# Replacements in a minibinder against a lipocalin-like protein

The target is a lipocalin-like domain-containing protein from Bacteroidota.

Target sequence: MRVFRNIGLYSGLLVCLCYAACSSPEGLKKSLVGKYASEGEDEYDNFRDTLEIRLLDNGNFDVQTIAHWSAAKMDNPLRPNENKKAGEWHSYGQDRTEVATLQASDTTLRITDPLTGQVKRIFVKSQGKTLEKTSRSGVKKVYHKVS

Starting binder sequence: GEEEEIEEILEEDDGDDEGREDLIILLLLIRRYAKQGKSYKEIYKIIVNSPAYKKLSPRQRRLAERYLERAIEKNQ

In silico complex, binder last:
């Protein structure tokens, strides 16, 4: 039996480990930190939302939608609200902060509801450049990293 | 019908459980006031000053306001 195969295995393993370290969970954690933007709409309004991810000392993450903006698509005389003038953006503010754990095996940020134990998943795509949230009805909301 | 529209809104509420019961209350109030013939402005003023609306997340507030527009269109 050739010692050559064992030496080749170790050398190949070293190269794989170096490559994996560049794509490791620690590198992904750093790439997750920052702000993500999502654009959406319904039949009445356009939306622009900003989600921020911050890394905690314990290795978990704070996740917070820090901005919710809406702009009405059209003026509506039945809706005489200064915040609903067509094309004028109105802020709805920010959500509370939630804590997420990164699950490296499926590349998700997982948020556990403390009351029900239900787990919300945010799917991490493109090495942290894209986030996807799926509602209970299956509707996807896509966020792209902006900073 | 009417129950289906409220359920549709609630399914778009993506798991912010803290305000979910308050959202349900507001959707039912909006439906009732719209059927009574109250205007958008009247209903909007009532709901945004209510304790239930103040407990909603921004996303839940957008959902309630979307339902208000639907309810007004249906009853006009």
């Amino acid at each position: 039996m050739r010692v050559f195969r064992n030496i080749g295995l170790y050398s190949g393993l070293l190269v794989c480990l170096c490559y994996a370290a560049c794509s490791s969970p620690e590198g992904l954690k750093k790439s997750l930190v920052g702000k993500y933007a999502s654009e959406g709409e319904d039949e009445y309004d356009n939306f622009r939302d900003t989600l921020e991810i911050r890394l905690l000392d314990n290795g978990n993450f704070d996740v917070q939608t820090i901005a919710h903006w809406s702009a009405a698509k059209m003026d509506n005389p039945l809706r005489p609200n200064e915040n609903k003038k067509a094309g004028e953006w109105h802020s709805y503010g920010q959500d509370r902060t939630e804590v997420a754990t990164l699950q490296a095996s499926d590349t998700t940020l997982r948020i556990t509801d403390p009351l029900t134990g239900q787990v919300k998943r945010i799917f991490v795509k493109s090495q942290g450049k894209t986030l996807e949230k799926t509602s209970r009805s299956g509707v996807k909301k896509v966020y792209h990293k902006v900073s | 019908g009417e129950e289906e529209e409220i359920e549709e809104i609630l399914e778009e509420d993506d798991g912010d459980d803290e305000g979910r019961e308050d959202l349900i209350i507001l959707l039912l109030l909006i439906r009732r006031y719209a059927k009574q013939g109250k205007s958008y402005k009247e209903i909007y003023k009532i709901i945004v000053n209510s304790p239930a609306y103040k407990k909603l997340s921004p996303r839940q507030r957008r959902l309630a306001e979307r339902y208000l527009e639907r309810a007004i269109e249906k009853n006009q």

All structures and effects described here are computed predictions, judged at the binding interface, and none has been measured.

## Design 1: E11M+R66P

With E11M+R66P in the binder, predicted affinity is lower than for the starting sequence, which remains the incumbent. In helix 1, M11 turns a glancing contact into packing on target R136 and S137. In helix 5, R66 lies against target D42, E43 and Y44 and forms a salt bridge with D42, whereas P66 only packs on target F47. Proline removes the charge and tends to disrupt helices, so it is the likelier culprit, though the two replacements are not separated.

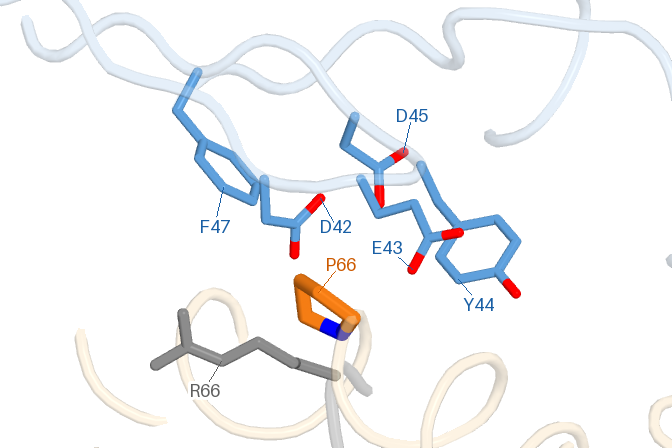
R66P near target D42, E43, Y44 and F47, with the old side chain in gray, the new one in orange and target residues in blue. Each close-up shows one of several predicted models, with close polar atoms joined by dashes; the text follows the consensus of the predictions, so the two can differ.

## Design 2: E73A

E73A is disfavored by the calculation and is dropped. Late in helix 5, E73 packs on target Y44 and hydrogen-bonds to it, while the short alanine hardly reaches the ring. Binder R66 also loses its packing on that tyrosine, so poorer coverage of it may explain the result.

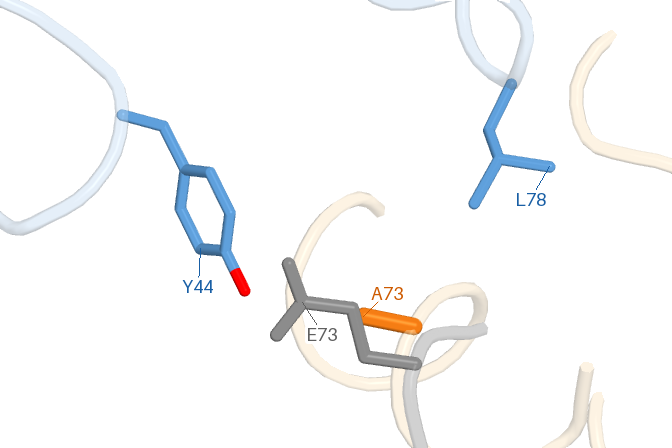
E73A with target Y44 and L78.

## Design 3: E69F

The E69F design is predicted to bind more tightly and becomes the incumbent. E69, in helix 5, has a salt bridge with target R79 but also sits close to the like charge of target D45. Phenylalanine gives up both, keeps the packing on target Y44 and R79, and extends it to N76 and L78. This patch appears to prefer a broad nonpolar face to a carboxylate among mixed charges.

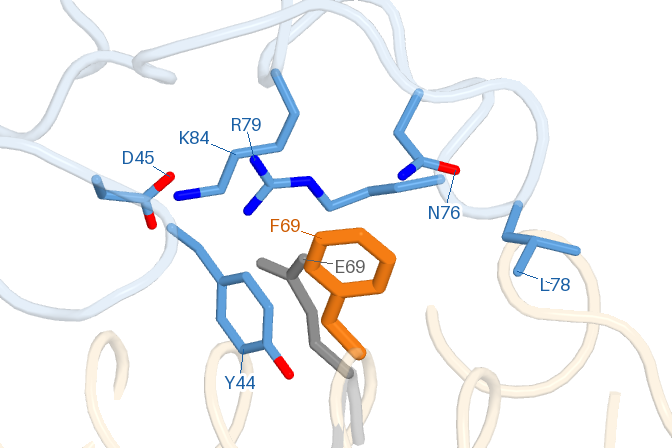
E69F among target Y44, D45, N76, L78 and R79.

## Design 4: K41E+E73S

K41E+E73S leaves predicted affinity about the same, and the incumbent stays. In helix 3, E41 packs on target P80, which the lysine only grazes. S73 gives up the hydrogen bond and packing with target Y44 and just brushes L78. The gain may offset the loss, or position 73 may matter less with F69 present.

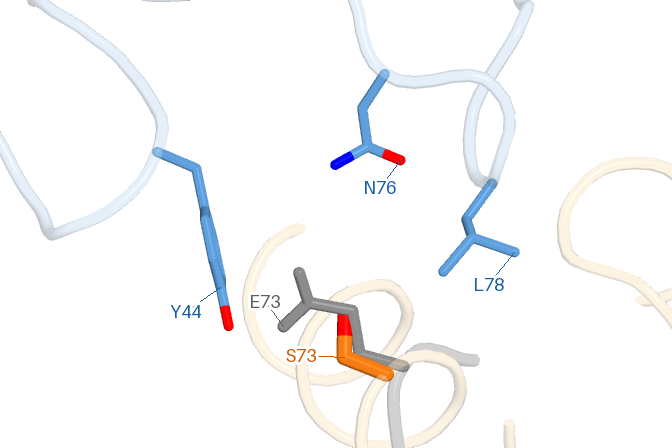
E73S near target Y44, N76 and L78.

## Design 5: P58N+F69L

P58N+F69L is predicted to be harmless but no real help, so it is not kept. At the start of helix 5, P58 rests on target H68, Y92, G93 and Q94. Asparagine packs less widely but adds hydrogen bonds to target D95 and the backbone of Y92 and Q94. L69 retains the phenylalanine's contacts except target L78, on which binder I72 now packs. New polar contacts may be balancing lost packing.

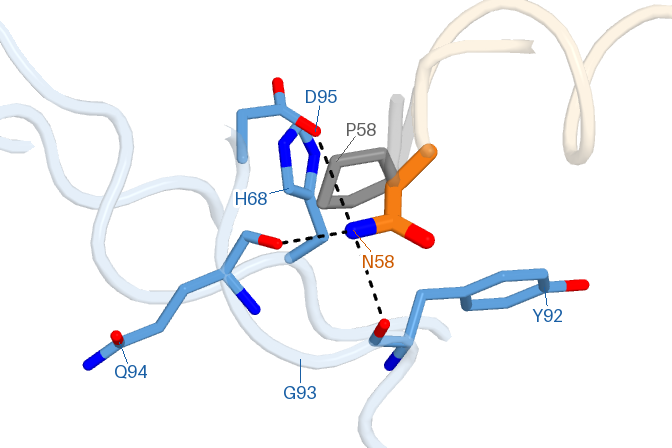
P58N with target H68, Y92, G93, Q94 and D95.

## Design 6: F69W

Predicted affinity is lower with F69W, and F69 stays. Tryptophan packs on the same target residues, Y44, N76, L78 and R79, so the contacts do not explain the drop. The larger ring may simply fit less comfortably.

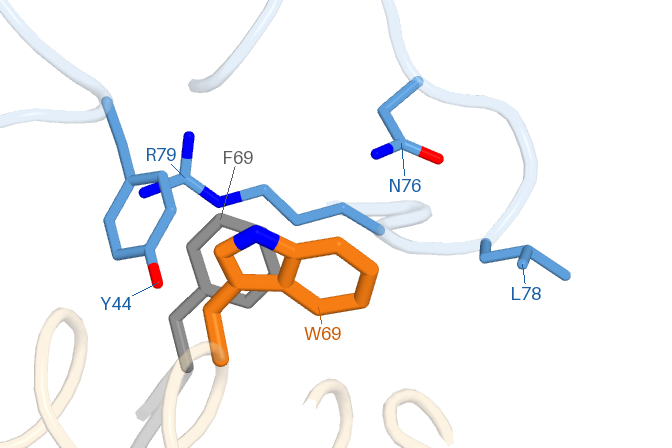
F69W against target Y44, N76, L78 and R79.

## Design 7: R62K+E65D

R62K+E65D is predicted to bind much more weakly and is set aside. Both replacements, in helix 5, preserve charge but shorten the reach. K62 still packs on target F47 and Y92 but loses H68. D65 makes no lasting contact, where E65 has a salt bridge with target K84 and both packing and a hydrogen bond with Y92. Charge alone seems insufficient here, although the loss cannot be assigned to either replacement.

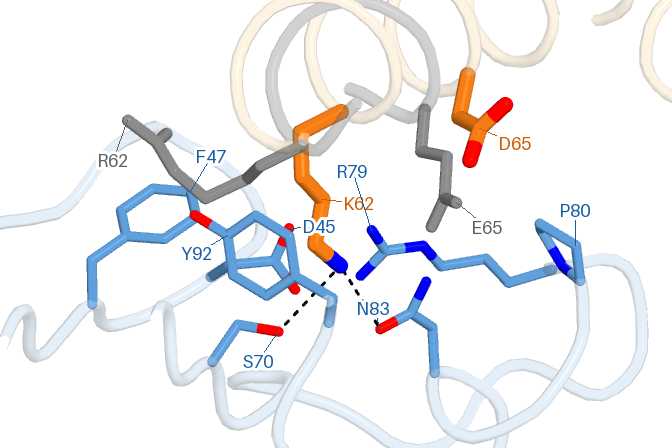
R62K+E65D with target residues including F47, R79 and Y92.

## Design 8: S57T+P58A+E65Q+F69W

S57T+P58A+E65Q+F69W is inferior by the score, leaving the incumbent in place. Loop residue 57 only skims target D95 before and after. A58 keeps the proline's packing and adds a backbone hydrogen bond to D95. Q65 holds on to target Y92 but, being neutral, loses the salt bridge with K84, and W69 loses target L78. F69W is already disfavored alone, so the other replacements need not be harmful.

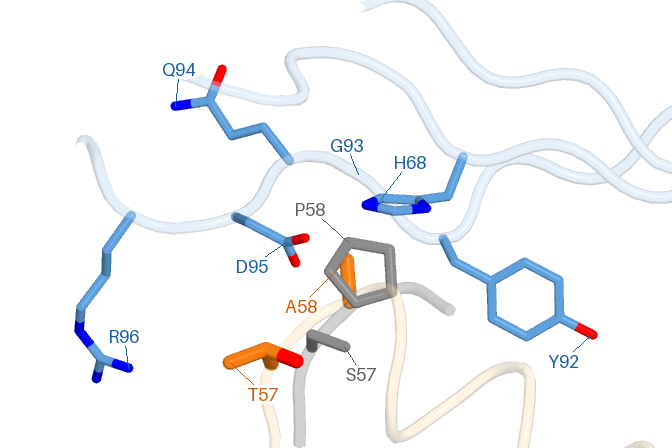
S57T and P58A near target H68, Y92, Q94 and D95.

## Design 9: Y40I+Y44H+F69Y+E73K

The calculation strongly disfavors Y40I+Y44H+F69Y+E73K, and none of it carries forward. In helix 3, binder Y40 covers target R79, P80 and N81, and binder Y44 also rests on N81. I40 shifts to target L78 and P80, and H44 to P80, so both leave N81. Y69 trades target N76 and L78 for P80, while K73 all but loses target Y44. Several aromatic contacts change together, and their shares of the loss are unknown.

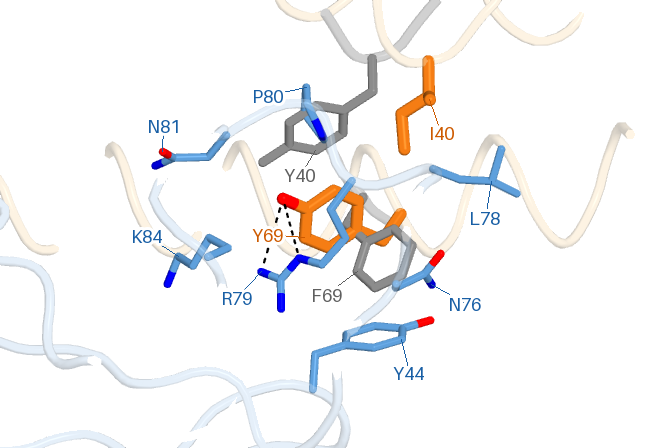
F69Y and Y40I around target Y44, L78, R79, P80 and N81.

## Design 10: K41H+F69V+R70G+E73R

For K41H+F69V+R70G+E73R, predicted affinity is far lower, and the incumbent holds. H41, like the lysine, scarcely meets target P80. The small V69 packs on target Y44 and R79 but misses N76 and L78. G70 abandons the arginine's salt bridge with target E43 and its packing on target Y44, and glycine may also loosen helix 5. R73 picks up a bridge to E43 while still engaging the tyrosine, evidently without making up the difference.

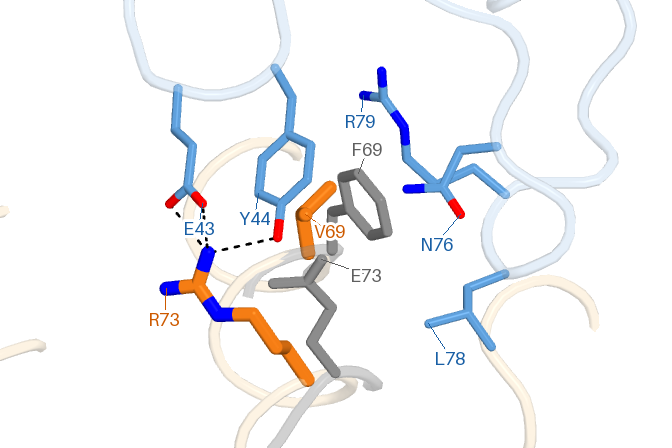
F69V and E73R with target E43, Y44, N76, L78 and R79.

## Design 11: P58V+R59N

P58V+R59N is superior by the score and becomes the incumbent, with F69 retained. V58 packs on target H68 and Y92, a narrower footprint than the proline's. N59 has no steady contact, but it removes a positive charge that sits close to target K141. Binder R61 and E65 both let go of target Y92, so added contacts do not explain the gain. Relief of repulsion is plausible, though neither replacement is tested alone.

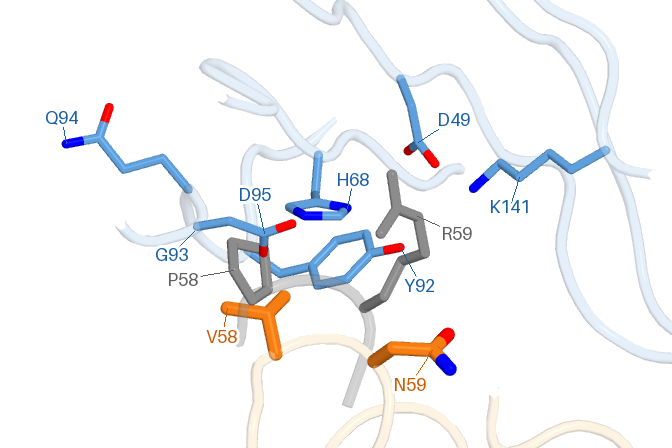
P58V+R59N near target H68, Y92, D95 and K141.

## Design 12: E11A+R62Q+F69L+E73D

The E11A+R62Q+F69L+E73D design is predicted to bind more weakly and is not adopted. A11 exchanges packing on target S137 for a backbone hydrogen bond to S135. Q62 keeps target F47 and adds packing on Y92 and a hydrogen bond to H68, while D73 preserves the contacts with target Y44. L69, however, loses target N76 and L78, binder Y40 leaves target N81, and binder R66 loses its salt bridge with target E43. These losses may outweigh the additions.

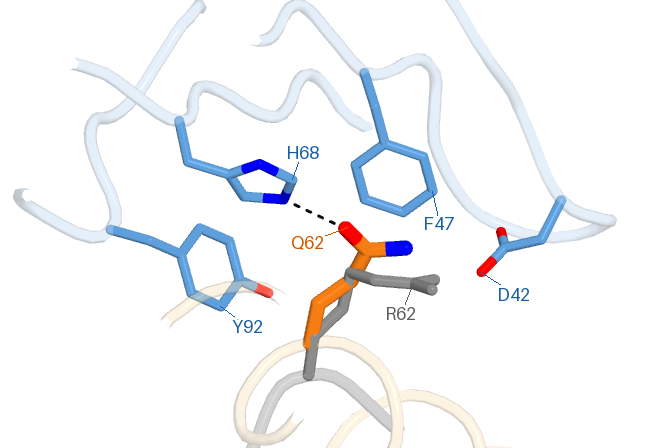
R62Q with target D42, F47, H68 and Y92.

## Design 13: V48T+E73P

V48T+E73P is predicted to be harmful, so the incumbent is unchanged. Position 48, in helix 3, has no stable target contact with either side chain. P73 loses the hydrogen bond and packing with target Y44 and barely reaches L78. Since serine is tolerated here in design 4, the cost may also involve proline distorting the helix, or threonine affecting the binder's own packing.

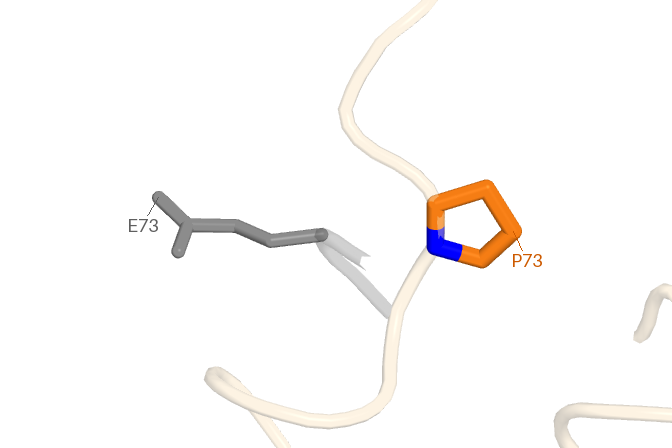
E73P, with the old binder laid onto the new pose and no target residue near enough to draw.

## Design 14: E65W

E65W makes predicted affinity much lower and is discarded. In this incumbent E65 only brushes target K84, and tryptophan finds no steady partner. Binder Y40 meanwhile loses its hydrogen bond and packing with target N81. The bulky ring may disturb the neighboring interface while contributing nothing itself.

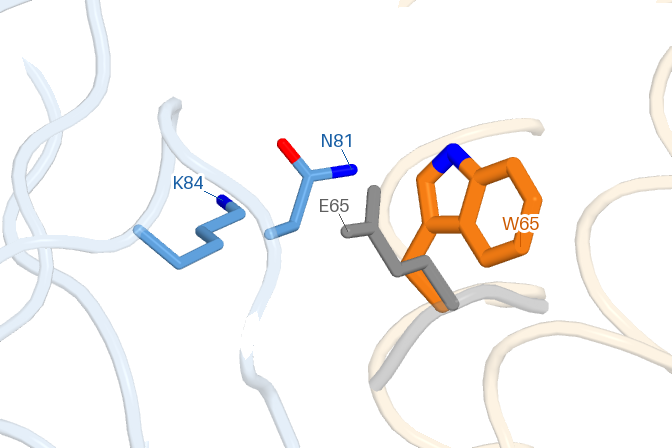
E65W near target N81 and K84.

## Design 15: D16N+R70M

D16N+R70M is far inferior by the score, and neither replacement is kept. Loop residue 16 stays at the margin, with slight contact moving from target Q118 and K120 to K120 and R136. M70 packs on target Y44 but cannot replace the arginine's salt bridge with E43, and binder R66 loses its bridge to E43 too. Leaving that acid unpaired is the likelier cause.

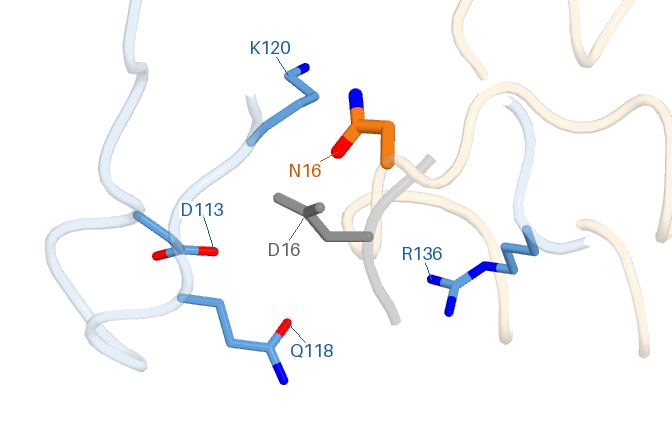
D16N near target D113, Q118, K120 and R136.

## Design 16: R70I

With R70I alone, the binder is predicted to bind much more weakly, so R70 stays. Isoleucine loses the salt bridge with target E43 and hardly touches target Y44, and binder E73 stops packing on that ring. Together with the glycine and methionine designs, this suggests that position 70 needs a positive charge able to reach E43.

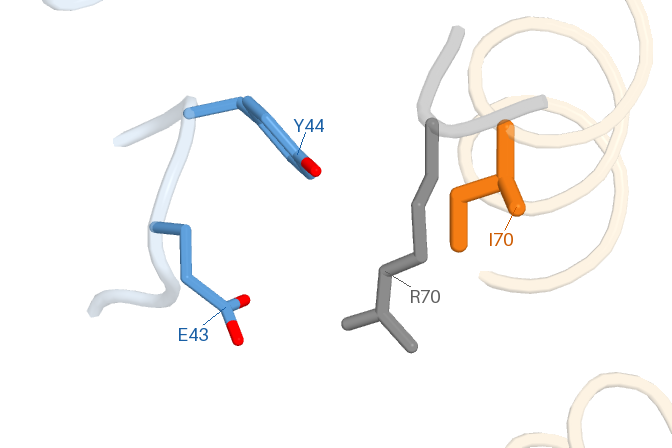
R70I with target E43 and Y44.

## Design 17: R20Q+R66P

R20Q+R66P is strongly disfavored by the calculation, and the incumbent remains. In helix 2, R20 packs on target R136 despite their like charges, and glutamine removes the contact along with the repulsion. P66 forfeits the packing on target D42, E43 and Y44 and the salt bridge with E43. Both designs containing R66P fare worse, which points to the proline without isolating it.

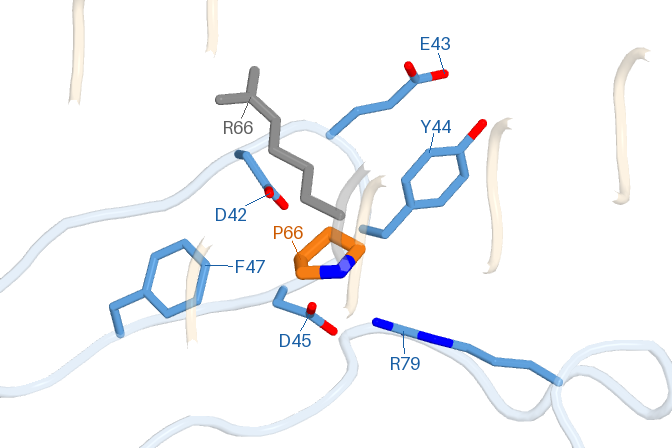
R66P near target D42, E43, Y44, D45 and R79.

## Design 18: E11A+R20H+E65D+R70K

Predicted affinity is higher with E11A+R20H+E65D+R70K, which becomes the incumbent. A11 replaces side-chain packing with backbone hydrogen bonds to target S135 and S137. H20 packs on target R136 and hydrogen-bonds to it, probably with less repulsion than arginine, and binder D13 now packs there too. K70 keeps the salt bridge with target E43 and adds packing on target Y44.

D65 packs on target Y92 and hydrogen-bonds to it, unlike in design 7, so its contribution seems to depend on its surroundings. No single replacement can be credited with the gain.

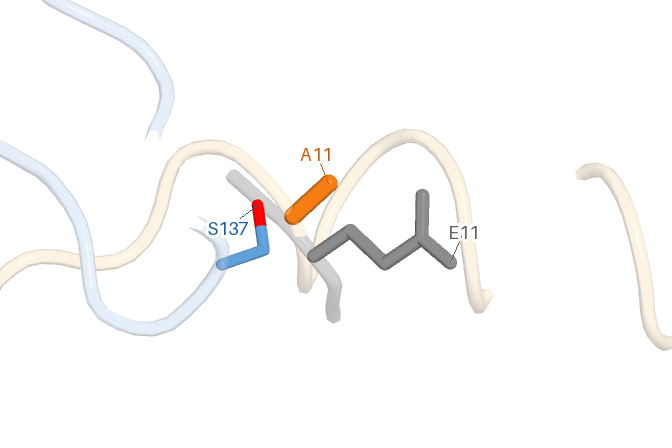
E11A beside target S137.

## The best design

Design 18 is the best overall, with a confidently modelled interface and a predicted affinity far above that of the start. It carries E11A+R20H+P58V+R59N+E65D+E69F+R70K.

Final binder sequence: GEEEEIEEILAEDDGDDEGHEDLIILLLLIRRYAKQGKSYKEIYKIIVNSPAYKKLSVNQRRLADRYLFKAIEKNQ

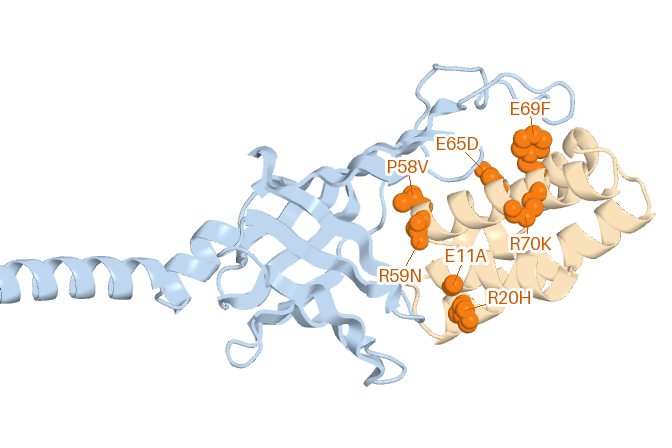
The final complex, with the target in pale blue, the binder in pale orange and the side chains that differ from the start as orange spheres.

## What this target wants from a binder

Helix 5 carries most of the modelled interface. The clearest preferences are phenylalanine at binder position 69, against target Y44, N76, L78 and R79, and arginine or lysine at 70, paired with target E43. The predictions also favor designs that keep R66 against target D42 and E43, and R62 against target F47, D49, H68 and Y92. E73 adds a hydrogen bond to target Y44 but is not always essential.

Around target H68 and Y92, the favored combination is valine at 58, neutral asparagine at 59 and an acid at 65. Binder Y40 and Y44 cover target N81. At target S135 to S137, the best design uses backbone hydrogen bonds from A11 and a histidine at 20, though these are only tested in combination.

The predictions argue against an uncharged residue at 70 and tryptophan at 65 or 69. On weaker evidence, they also discourage proline at 66 or 73 and a positive charge at 59 beside target K141.